The target is a single-stranded DNA-binding protein from Alphaproteobacteria: MKDSAQAQIYGTMAKDLEIHNDLNGKVYGVATITVNKAVGYDPDTGEEIFEPRWFKIHITDESLLDFYKPLLHKDKKAIFIGELDIIQSCMDDSLAQVIIKVNNPLGIALMPKAPNN

The starting binder is an antibody Fv: VH: DVQLQESGPSLVKPSQTLSLTCSVTGDSIIFDDWSWIRKFPGNRLEYMGYVEPFTGPQYNPSLKSRISITRDTSKNQYYLDLNSVTTEDTATYYCANFSLDYWGQGTLVTVSA VL: DIVLTQSPATLSVTPGNSVSLSCRASQSIKQLLHWYQQKSHESPRLLIKYALERESGIPSRFRGRGRGTRFRLSINSVETEDFGMYFCQQSDSNLYTFGGGTKLEIK

Backbone model:
Amino acid sequence: MKDSAQAQIYGTMAKDLEIHNDLNGKVYGVATITVNKAVGYDPDTGEEIFEPRWFKIHITDESLLDFYKPLLHKDKKAIFIGELDIIQSCMDDSLAQVIIKVNNPLGIALMPKAPNN
Amino acid sequence: DVQLQESGPSLVKPSQTLSLTCSVTGDSIIFDDWSWIRKFPGNRLEYMGYVEPFTGPQYNPSLKSRISITRDTSKNQYYLDLNSVTTEDTATYYCANFSLDYWGQGTLVTVSA
Amino acid sequence: DIVLTQSPATLSVTPGNSVSLSCRASQSIKQLLHWYQQKSHESPRLLIKYALERESGIPSRFRGRGRGTRFRLSINSVETEDFGMYFCQQSDSNLYTFGGGTKLEIK
């Protein structure tokens, strides 16, 4: 059996999907997702307090990227399921970034808005 | 809300190094790639290159290793160094994010004896 | 090296009329083509990204179209604030290139 790591992220697009090129000139998409984490309650109002967490999604399949590019805009809610990976900086050994790689149509879904009356 | 501001000298002598700073507010420079662009007299735009924190900077080949783009995450700044300038390097220099949707105001740098 | 050729170089128009600006790429760049406006003494302003998508806050009179090597920017019913330079830019390579620009001026 091959080693694997997988993650599911449900959150809100922090900005529009970006198209980047890797060092070989191959395009991939970069989504930045905000996940609001509950961290406590406001002592004055009793309302729940949230702090944002940001996650990076890499969309590596070109057909999938072409389909979602016009759809993945800032403020859209989306689910991403893919390979959890850690990119190590080649410039700084102490710097690493956690990403989720998505290359399968089943690894992306947009959340529909509730129907209006 | 992201804002970028260029700073540096407006006049540089030929053969010297042109050094500019871009100060970024409203976002950490760790979370994006950051670009330098220049506009020559006559309205020609040239993309100079960008800095990417994990694989390093990428430069326009036309600048033939005269260029260096670096960053200082503790100051939220990134920098342009252009060595051995000539009068043909006279231009308005802009900093911008990777997608070029946020631009600084631009700074005119004149290379003159 | 991806060359973008913009035409015409200058376009004179009476406010209220519509115009179309052309950008041609030396090779297919898919839809990785972006349009910018630059007025005198201002920085470039992104209008259209990925050939078709208006940036937030851009009036609907601006419309992009194209794929592959041929792209156009249309401005329906030009307003006085629309005069200035227009540039196309490709991102099919991380080392971007720009077109030579089209100057939109009052007739």

The site spans target residues Lys15 to Leu23, a helical patch around Lys69, and strands and a loop from Ile87 to Gln97. At the start, heavy-chain Phe54 lies against this last segment, heavy-chain Phe98 rests on His20, and the light chain meets Asp16, Ile19, Asn21 and Lys69. Numbering is sequential along each chain. All structures and binding changes described here are computed, and none has been measured.

The first step combines heavy-chain p.Asp33Asn/p.Gln58Ala with light-chain p.Tyr50His and is predicted to be severely damaging. Light-chain Tyr50 had packed against target Ile19 and Lys69 and hydrogen-bonded to the Ile19 backbone, while the heavy-chain pair made little contact. The variant cannot be placed reliably, and no single mutation can be blamed.

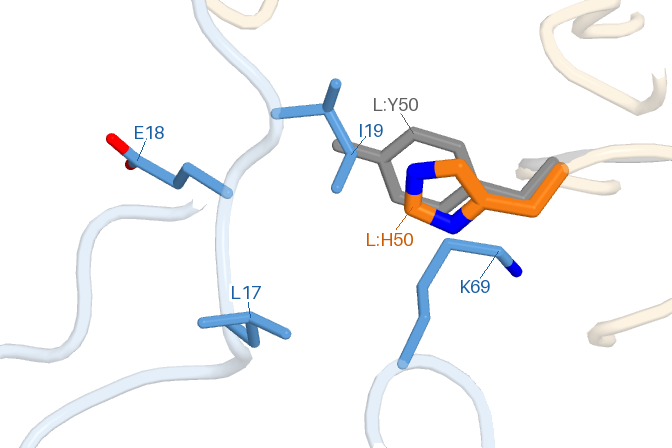
Light-chain p.Tyr50His overlaid on the earlier pose near target Ile19 and Lys69, with the old side chain gray, the new one orange and target residues blue. Here and below, any dashes link polar atoms that lie close in one sampled model; a bond that most other predictions lack is treated as absent in the text.

Heavy-chain p.Thr55Ser leaves the score essentially level and is set aside. Without its methyl group, the residue leaves target Leu23 and only grazes Cys90. New packing by heavy-chain Phe31 and Asp32 may compensate.

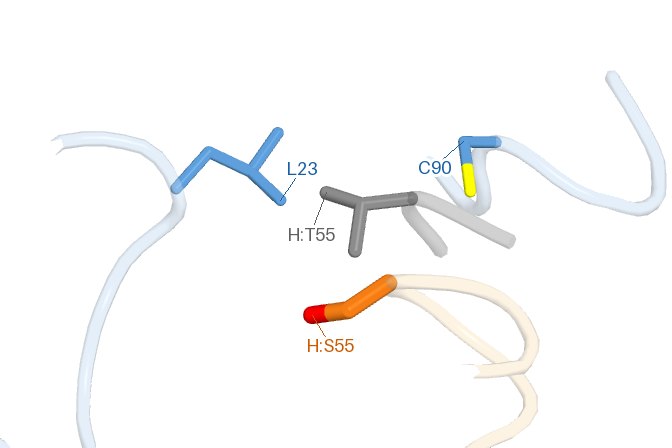
Heavy-chain p.Thr55Ser with target Leu23 and Cys90.

Light-chain p.Leu32Arg is predicted to be tolerated, without gain, so leucine stays. Packing moves from target Ile19 to Val27, and light-chain Asn94 loses a hydrogen bond to Asn21. The added charge finds no salt-bridge partner.

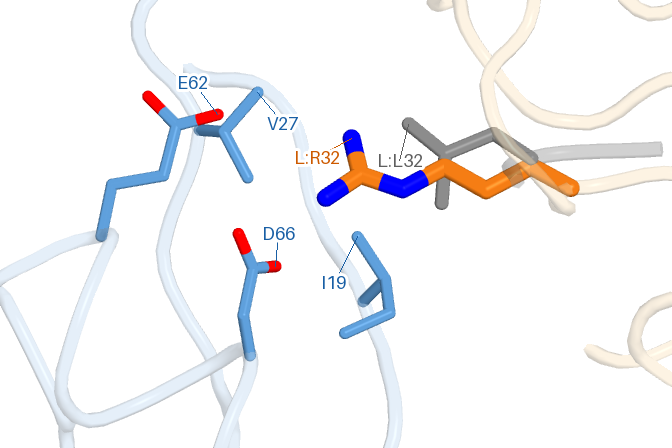
Light-chain p.Leu32Arg with target Ile19, Val27, Glu62 and Asp66.

With heavy-chain p.Gly56Trp, the design is far less likely to bind, by the model. Glycine just brushed target Met91, and the variant has no dependable pose. The indole may be too bulky, or CDR-H2 may need a backbone conformation that glycine allows.

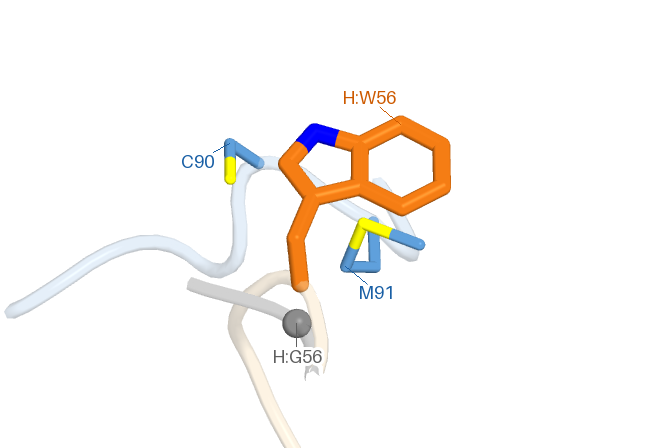
Heavy-chain p.Gly56Trp overlaid on the earlier pose near target Cys90 and Met91.

Heavy-chain p.Phe98Gly is computed to be strongly unfavorable. The CDR-H3 ring had rested on target His20, and without it no convincing complex emerges. Lost packing and a more flexible loop are both plausible causes.

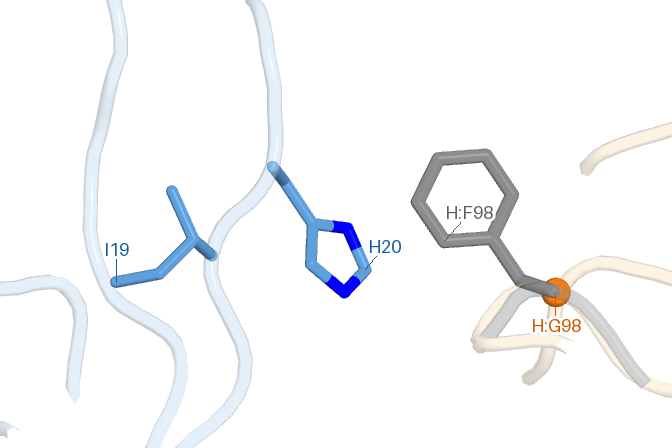
Heavy-chain p.Phe98Gly overlaid on the earlier pose near target Ile19 and His20.

Heavy-chain p.Glu52Asp is superior by the score and becomes the running best. Glutamate had no stable contact and aspartate only skims target Met91, so direct contacts explain little. The shorter side chain may help the loops settle, since heavy-chain Phe31 now packs on Leu95 and heavy-chain Gln58 on Leu23.

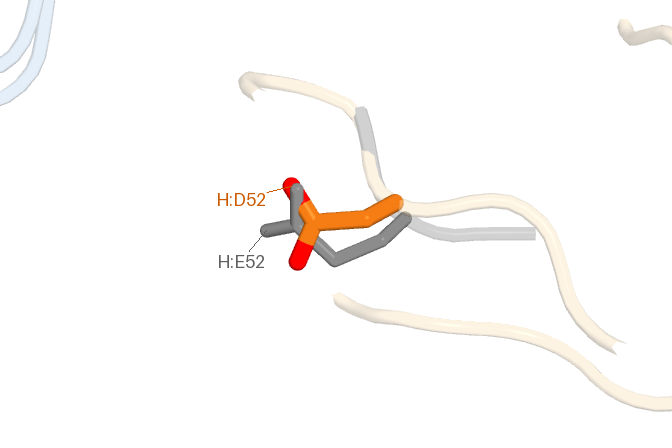
Heavy-chain p.Glu52Asp, with no target residue near enough to draw.

Heavy-chain p.Asp33Ser is predicted to be highly advantageous and is carried forward. Both residues only graze target His20, but the pose shifts. In the heavy chain, Asp52 now hydrogen-bonds to His20, Tyr50 bonds to the Asn21 backbone, and Asp32 regains its starting salt bridge with Lys15. Some packing on Gln97, Leu23 and Ile19 is lost. A small, neutral side chain probably lets the heavy chain seat better against this strand.

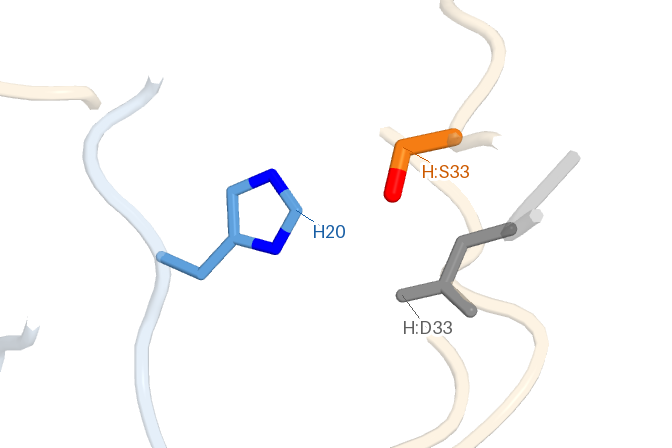
Heavy-chain p.Asp33Ser beside target His20.

Retested in this pose, heavy-chain p.Thr55Ser is computed to be neutral and is not adopted. Threonine now hydrogen-bonds to the backbone of target Asn21, and serine's hydroxyl does the same, so the methyl appears dispensable.

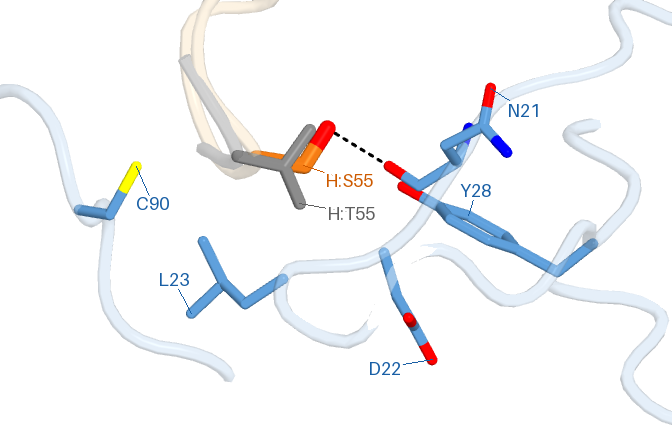
Heavy-chain p.Thr55Ser with target Asn21, Asp22, Leu23, Tyr28 and Cys90.

The next step joins heavy-chain p.Gln58Ser to light-chain p.Tyr50Arg/p.Glu53Asp and is computed to be favorable, giving a new running best. Heavy-chain Ser58 hydrogen-bonds to target Asn21, where glutamine had only packed. Light-chain Arg50 turns tyrosine's hydrogen bond with Asp16 into a salt bridge, keeping contact with His73 but leaving Pro70. Light-chain Asp53 gives up glutamate's bond to His73. Elsewhere, light-chain Lys30 pairs with Asp66, while heavy-chain Asp32 parts from Lys56. Better charge matching could explain the gain, though the mutations' shares cannot be separated.

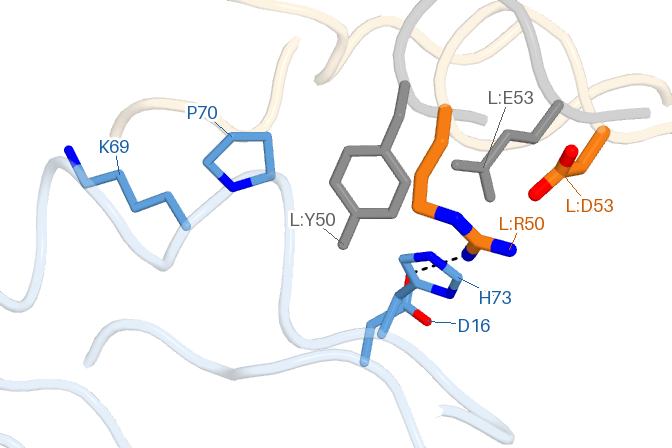
Light-chain p.Tyr50Arg/p.Glu53Asp with target Asp16, Lys69, Pro70 and His73.

Light-chain p.Lys49Arg makes binding about equally likely, by the model, and lysine remains. This framework position loses its salt bridge with target Asp16 despite keeping its charge. Neighboring Arg50 may already satisfy that carboxylate.

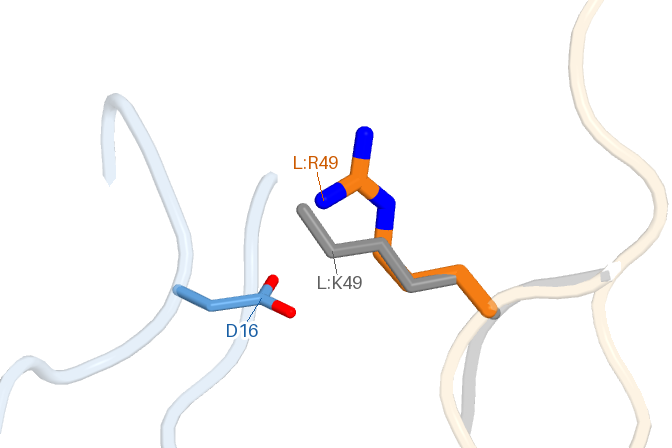
Light-chain p.Lys49Arg beside target Asp16.

Heavy-chain p.Thr55Leu is predicted to be tolerated but does not displace the running best. Leucine trades the hydrogen bond to the target Asn21 backbone for packing on His20, Asp22 and Tyr28. Nearby CDR-H2 residues gain contact with His20 and Met91, while Phe54 leaves Gln88. Polar and nonpolar contacts seem to balance here.

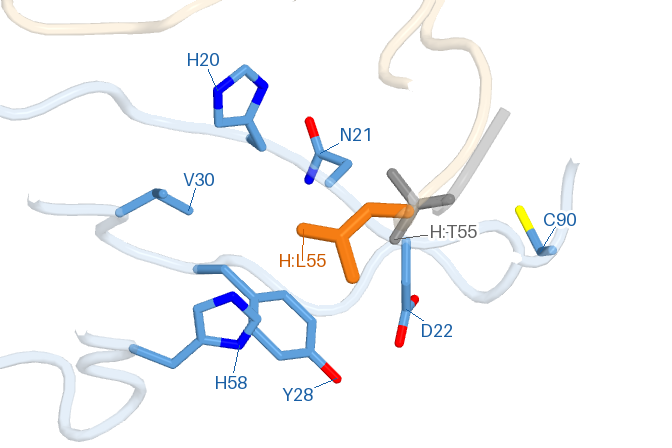
Heavy-chain p.Thr55Leu with target His20, Asn21, Asp22 and Tyr28.

The score hardly moves with heavy-chain p.Phe54Tyr, which is not retained. Tyrosine keeps the packing on target Ser89 and Leu95 to Gln97, along with the main-chain hydrogen bond to Cys90. Contact with Ile87 and Gln88 lapses, as does that of heavy-chain Ile30 with Leu95, suggesting that these are secondary.

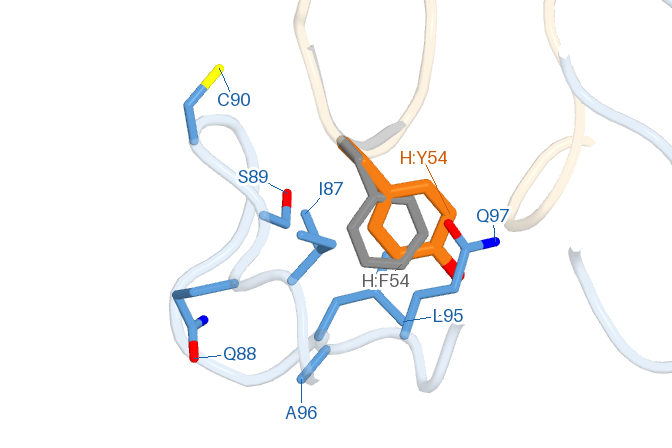
Heavy-chain p.Phe54Tyr with target Ile87 to Cys90 and Leu95 to Gln97.

Heavy-chain p.Tyr50Phe/p.Phe54Tyr/p.Thr55Ile is inferior by the score and is dropped. Tyr54 sits as it did alone, but neither Phe50 nor Ile55 has a hydroxyl for the backbone of target Asn21. Phe50 barely reaches that residue, and Ile55 packs on Asp22 and Leu23. Since leucine was tolerated at position 55, the cost may come from losing the Tyr50 bond, or both bonds together.

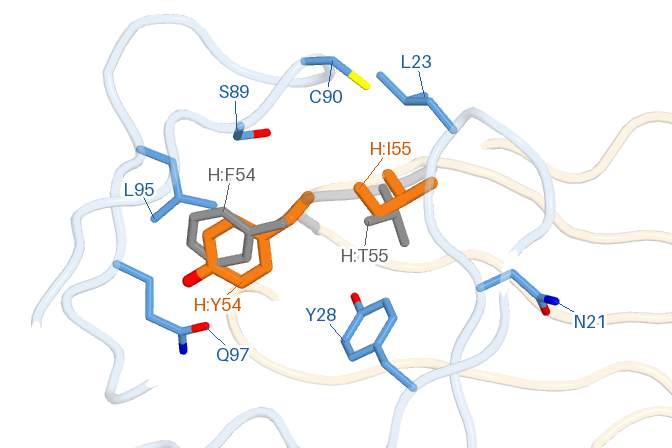
Heavy-chain p.Phe54Tyr/p.Thr55Ile with target Asn21, Leu23, Tyr28, Cys90 and Leu95.

Heavy-chain p.Phe54Trp/p.Phe98Asn together with light-chain p.Lys49Arg is less likely to bind, by the model, and is discarded. Trp54 keeps most of its predecessor's packing and hydrogen-bonds to target Gln97, while Arg49 again lacks the Asp16 salt bridge. Asn98 scarcely contacts Glu18 and His20, which phenylalanine had covered, and light-chain Asn94 loses its bond to the Ile19 backbone. New heavy-chain contacts with His20 and Lys56 apparently cannot compensate.

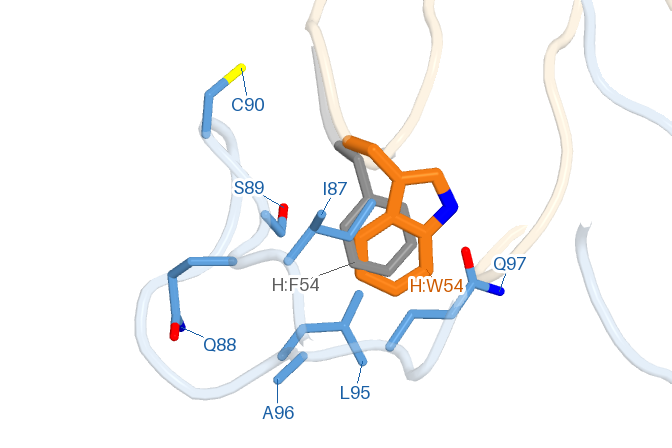
Heavy-chain p.Phe54Trp with target Ile87 to Cys90 and Leu95 to Gln97.

Light-chain p.Ser91Asp is computed to make no real difference and is left out. Serine only brushed target Ile19, and aspartate has no lasting partner. Light-chain Arg50 loses its packing on Asp16 without evident cost.

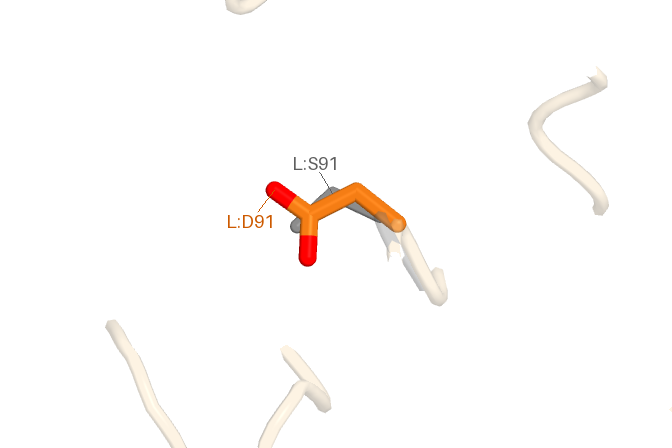
Light-chain p.Ser91Asp, with no target residue within drawing range.

For light-chain p.Asp92Asn the predicted outcome is a tie, so aspartate stays. The backbone hydrogen bond to target Lys69 survives. Removing the charge ends both a salt bridge with Lys69 and a like-charge approach to Asp66, effects that plausibly cancel.

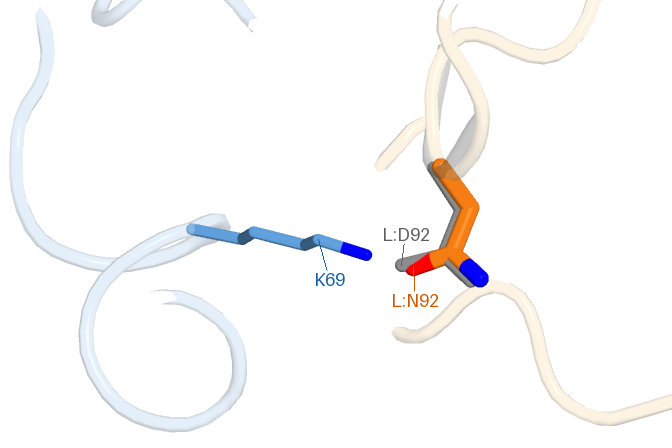
Light-chain p.Asp92Asn beside target Lys69.

Alone, heavy-chain p.Phe54Trp is predicted to be tolerated, with no advantage, and is not kept. The indole covers the same target patch except Gln88 and preserves the main-chain bond to Cys90, while heavy-chain Arg71 reaches Met91. With this mutation and light-chain p.Lys49Arg each neutral, heavy-chain p.Phe98Asn is the likeliest cause of their combination's decline.

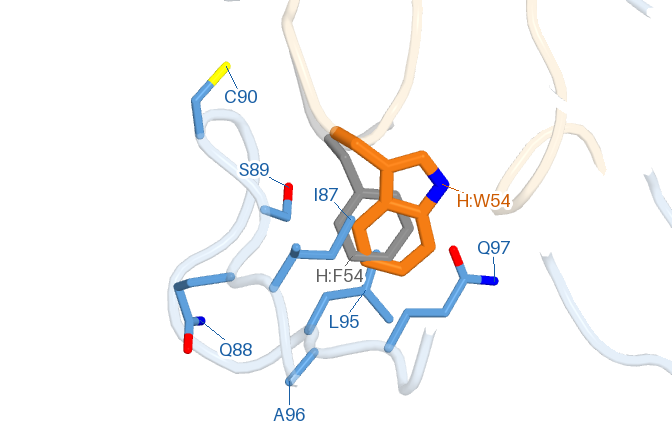
Heavy-chain p.Phe54Trp with target Ile87, Gln88, Cys90, Leu95 and Gln97.

Light-chain p.Lys49Gly is on a par with the running best by the score, and does not replace it. Glycine gives up all steady contact with target Asp16, supporting the inference that lysine's salt bridge is dispensable when Arg50 is present.

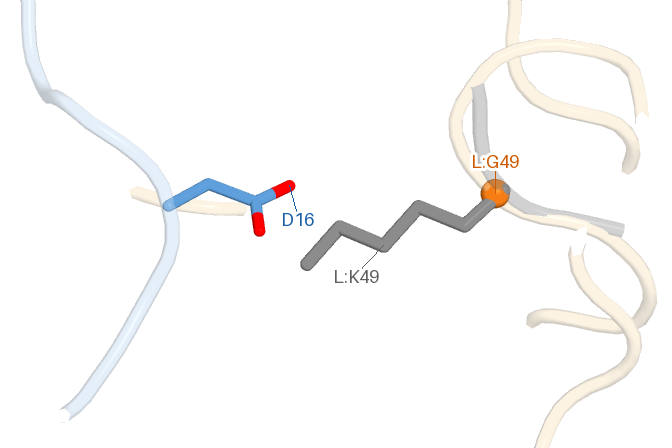
Light-chain p.Lys49Gly beside target Asp16.

The best design overall carries heavy-chain p.Asp33Ser/p.Glu52Asp/p.Gln58Ser and light-chain p.Tyr50Arg/p.Glu53Asp. It is far more likely to bind than the start, by the model, and its interface is predicted with confidence.

Its sequence is: VH: DVQLQESGPSLVKPSQTLSLTCSVTGDSIIFDSWSWIRKFPGNRLEYMGYVDPFTGPSYNPSLKSRISITRDTSKNQYYLDLNSVTTEDTATYYCANFSLDYWGQGTLVTVSA VL: DIVLTQSPATLSVTPGNSVSLSCRASQSIKQLLHWYQQKSHESPRLLIKRALDRESGIPSRFRGRGRGTRFRLSINSVETEDFGMYFCQQSDSNLYTFGGGTKLEIK

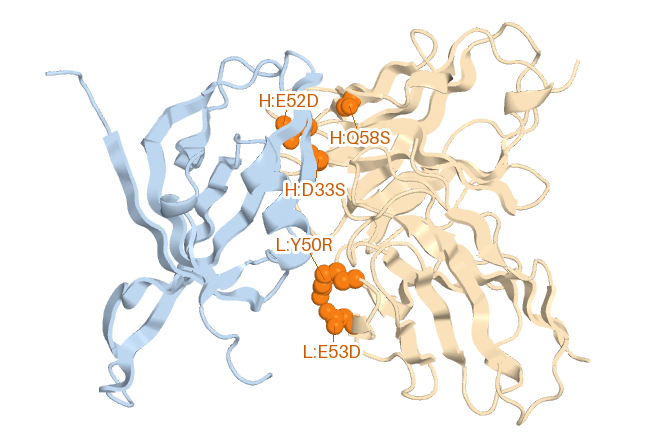
The final complex, with the target pale blue, the binder pale orange and side chains that differ from the start as orange spheres.

Against this target, the predictions favor aromatic packing at heavy-chain 98 and 54. Phe98 covers target Glu18 and His20, while phenylalanine, tyrosine or tryptophan at 54 can lie on Leu95 to Gln97 with its backbone bonded to Cys90. They also favor serine over aspartate at heavy-chain 33, aspartate over glutamate at 52, and hydrogen bonding to target Asn21, supplied by heavy-chain Tyr50, Thr55 and Ser58 and light-chain Asn94.

Complementary charges surround these contacts: light-chain Arg50 faces Asp16, light-chain Lys30 faces Asp66, and heavy-chain Asp32 faces Lys15, although none is tested in isolation. Heavy-chain 55 and light-chain 49, 91 and 92 accept the single substitutions tried. The predictions argue against tryptophan in place of heavy-chain Gly56, against removing the ring at heavy-chain 98 and, more tentatively, against losing the hydroxyls at heavy-chain 50 and 55 together.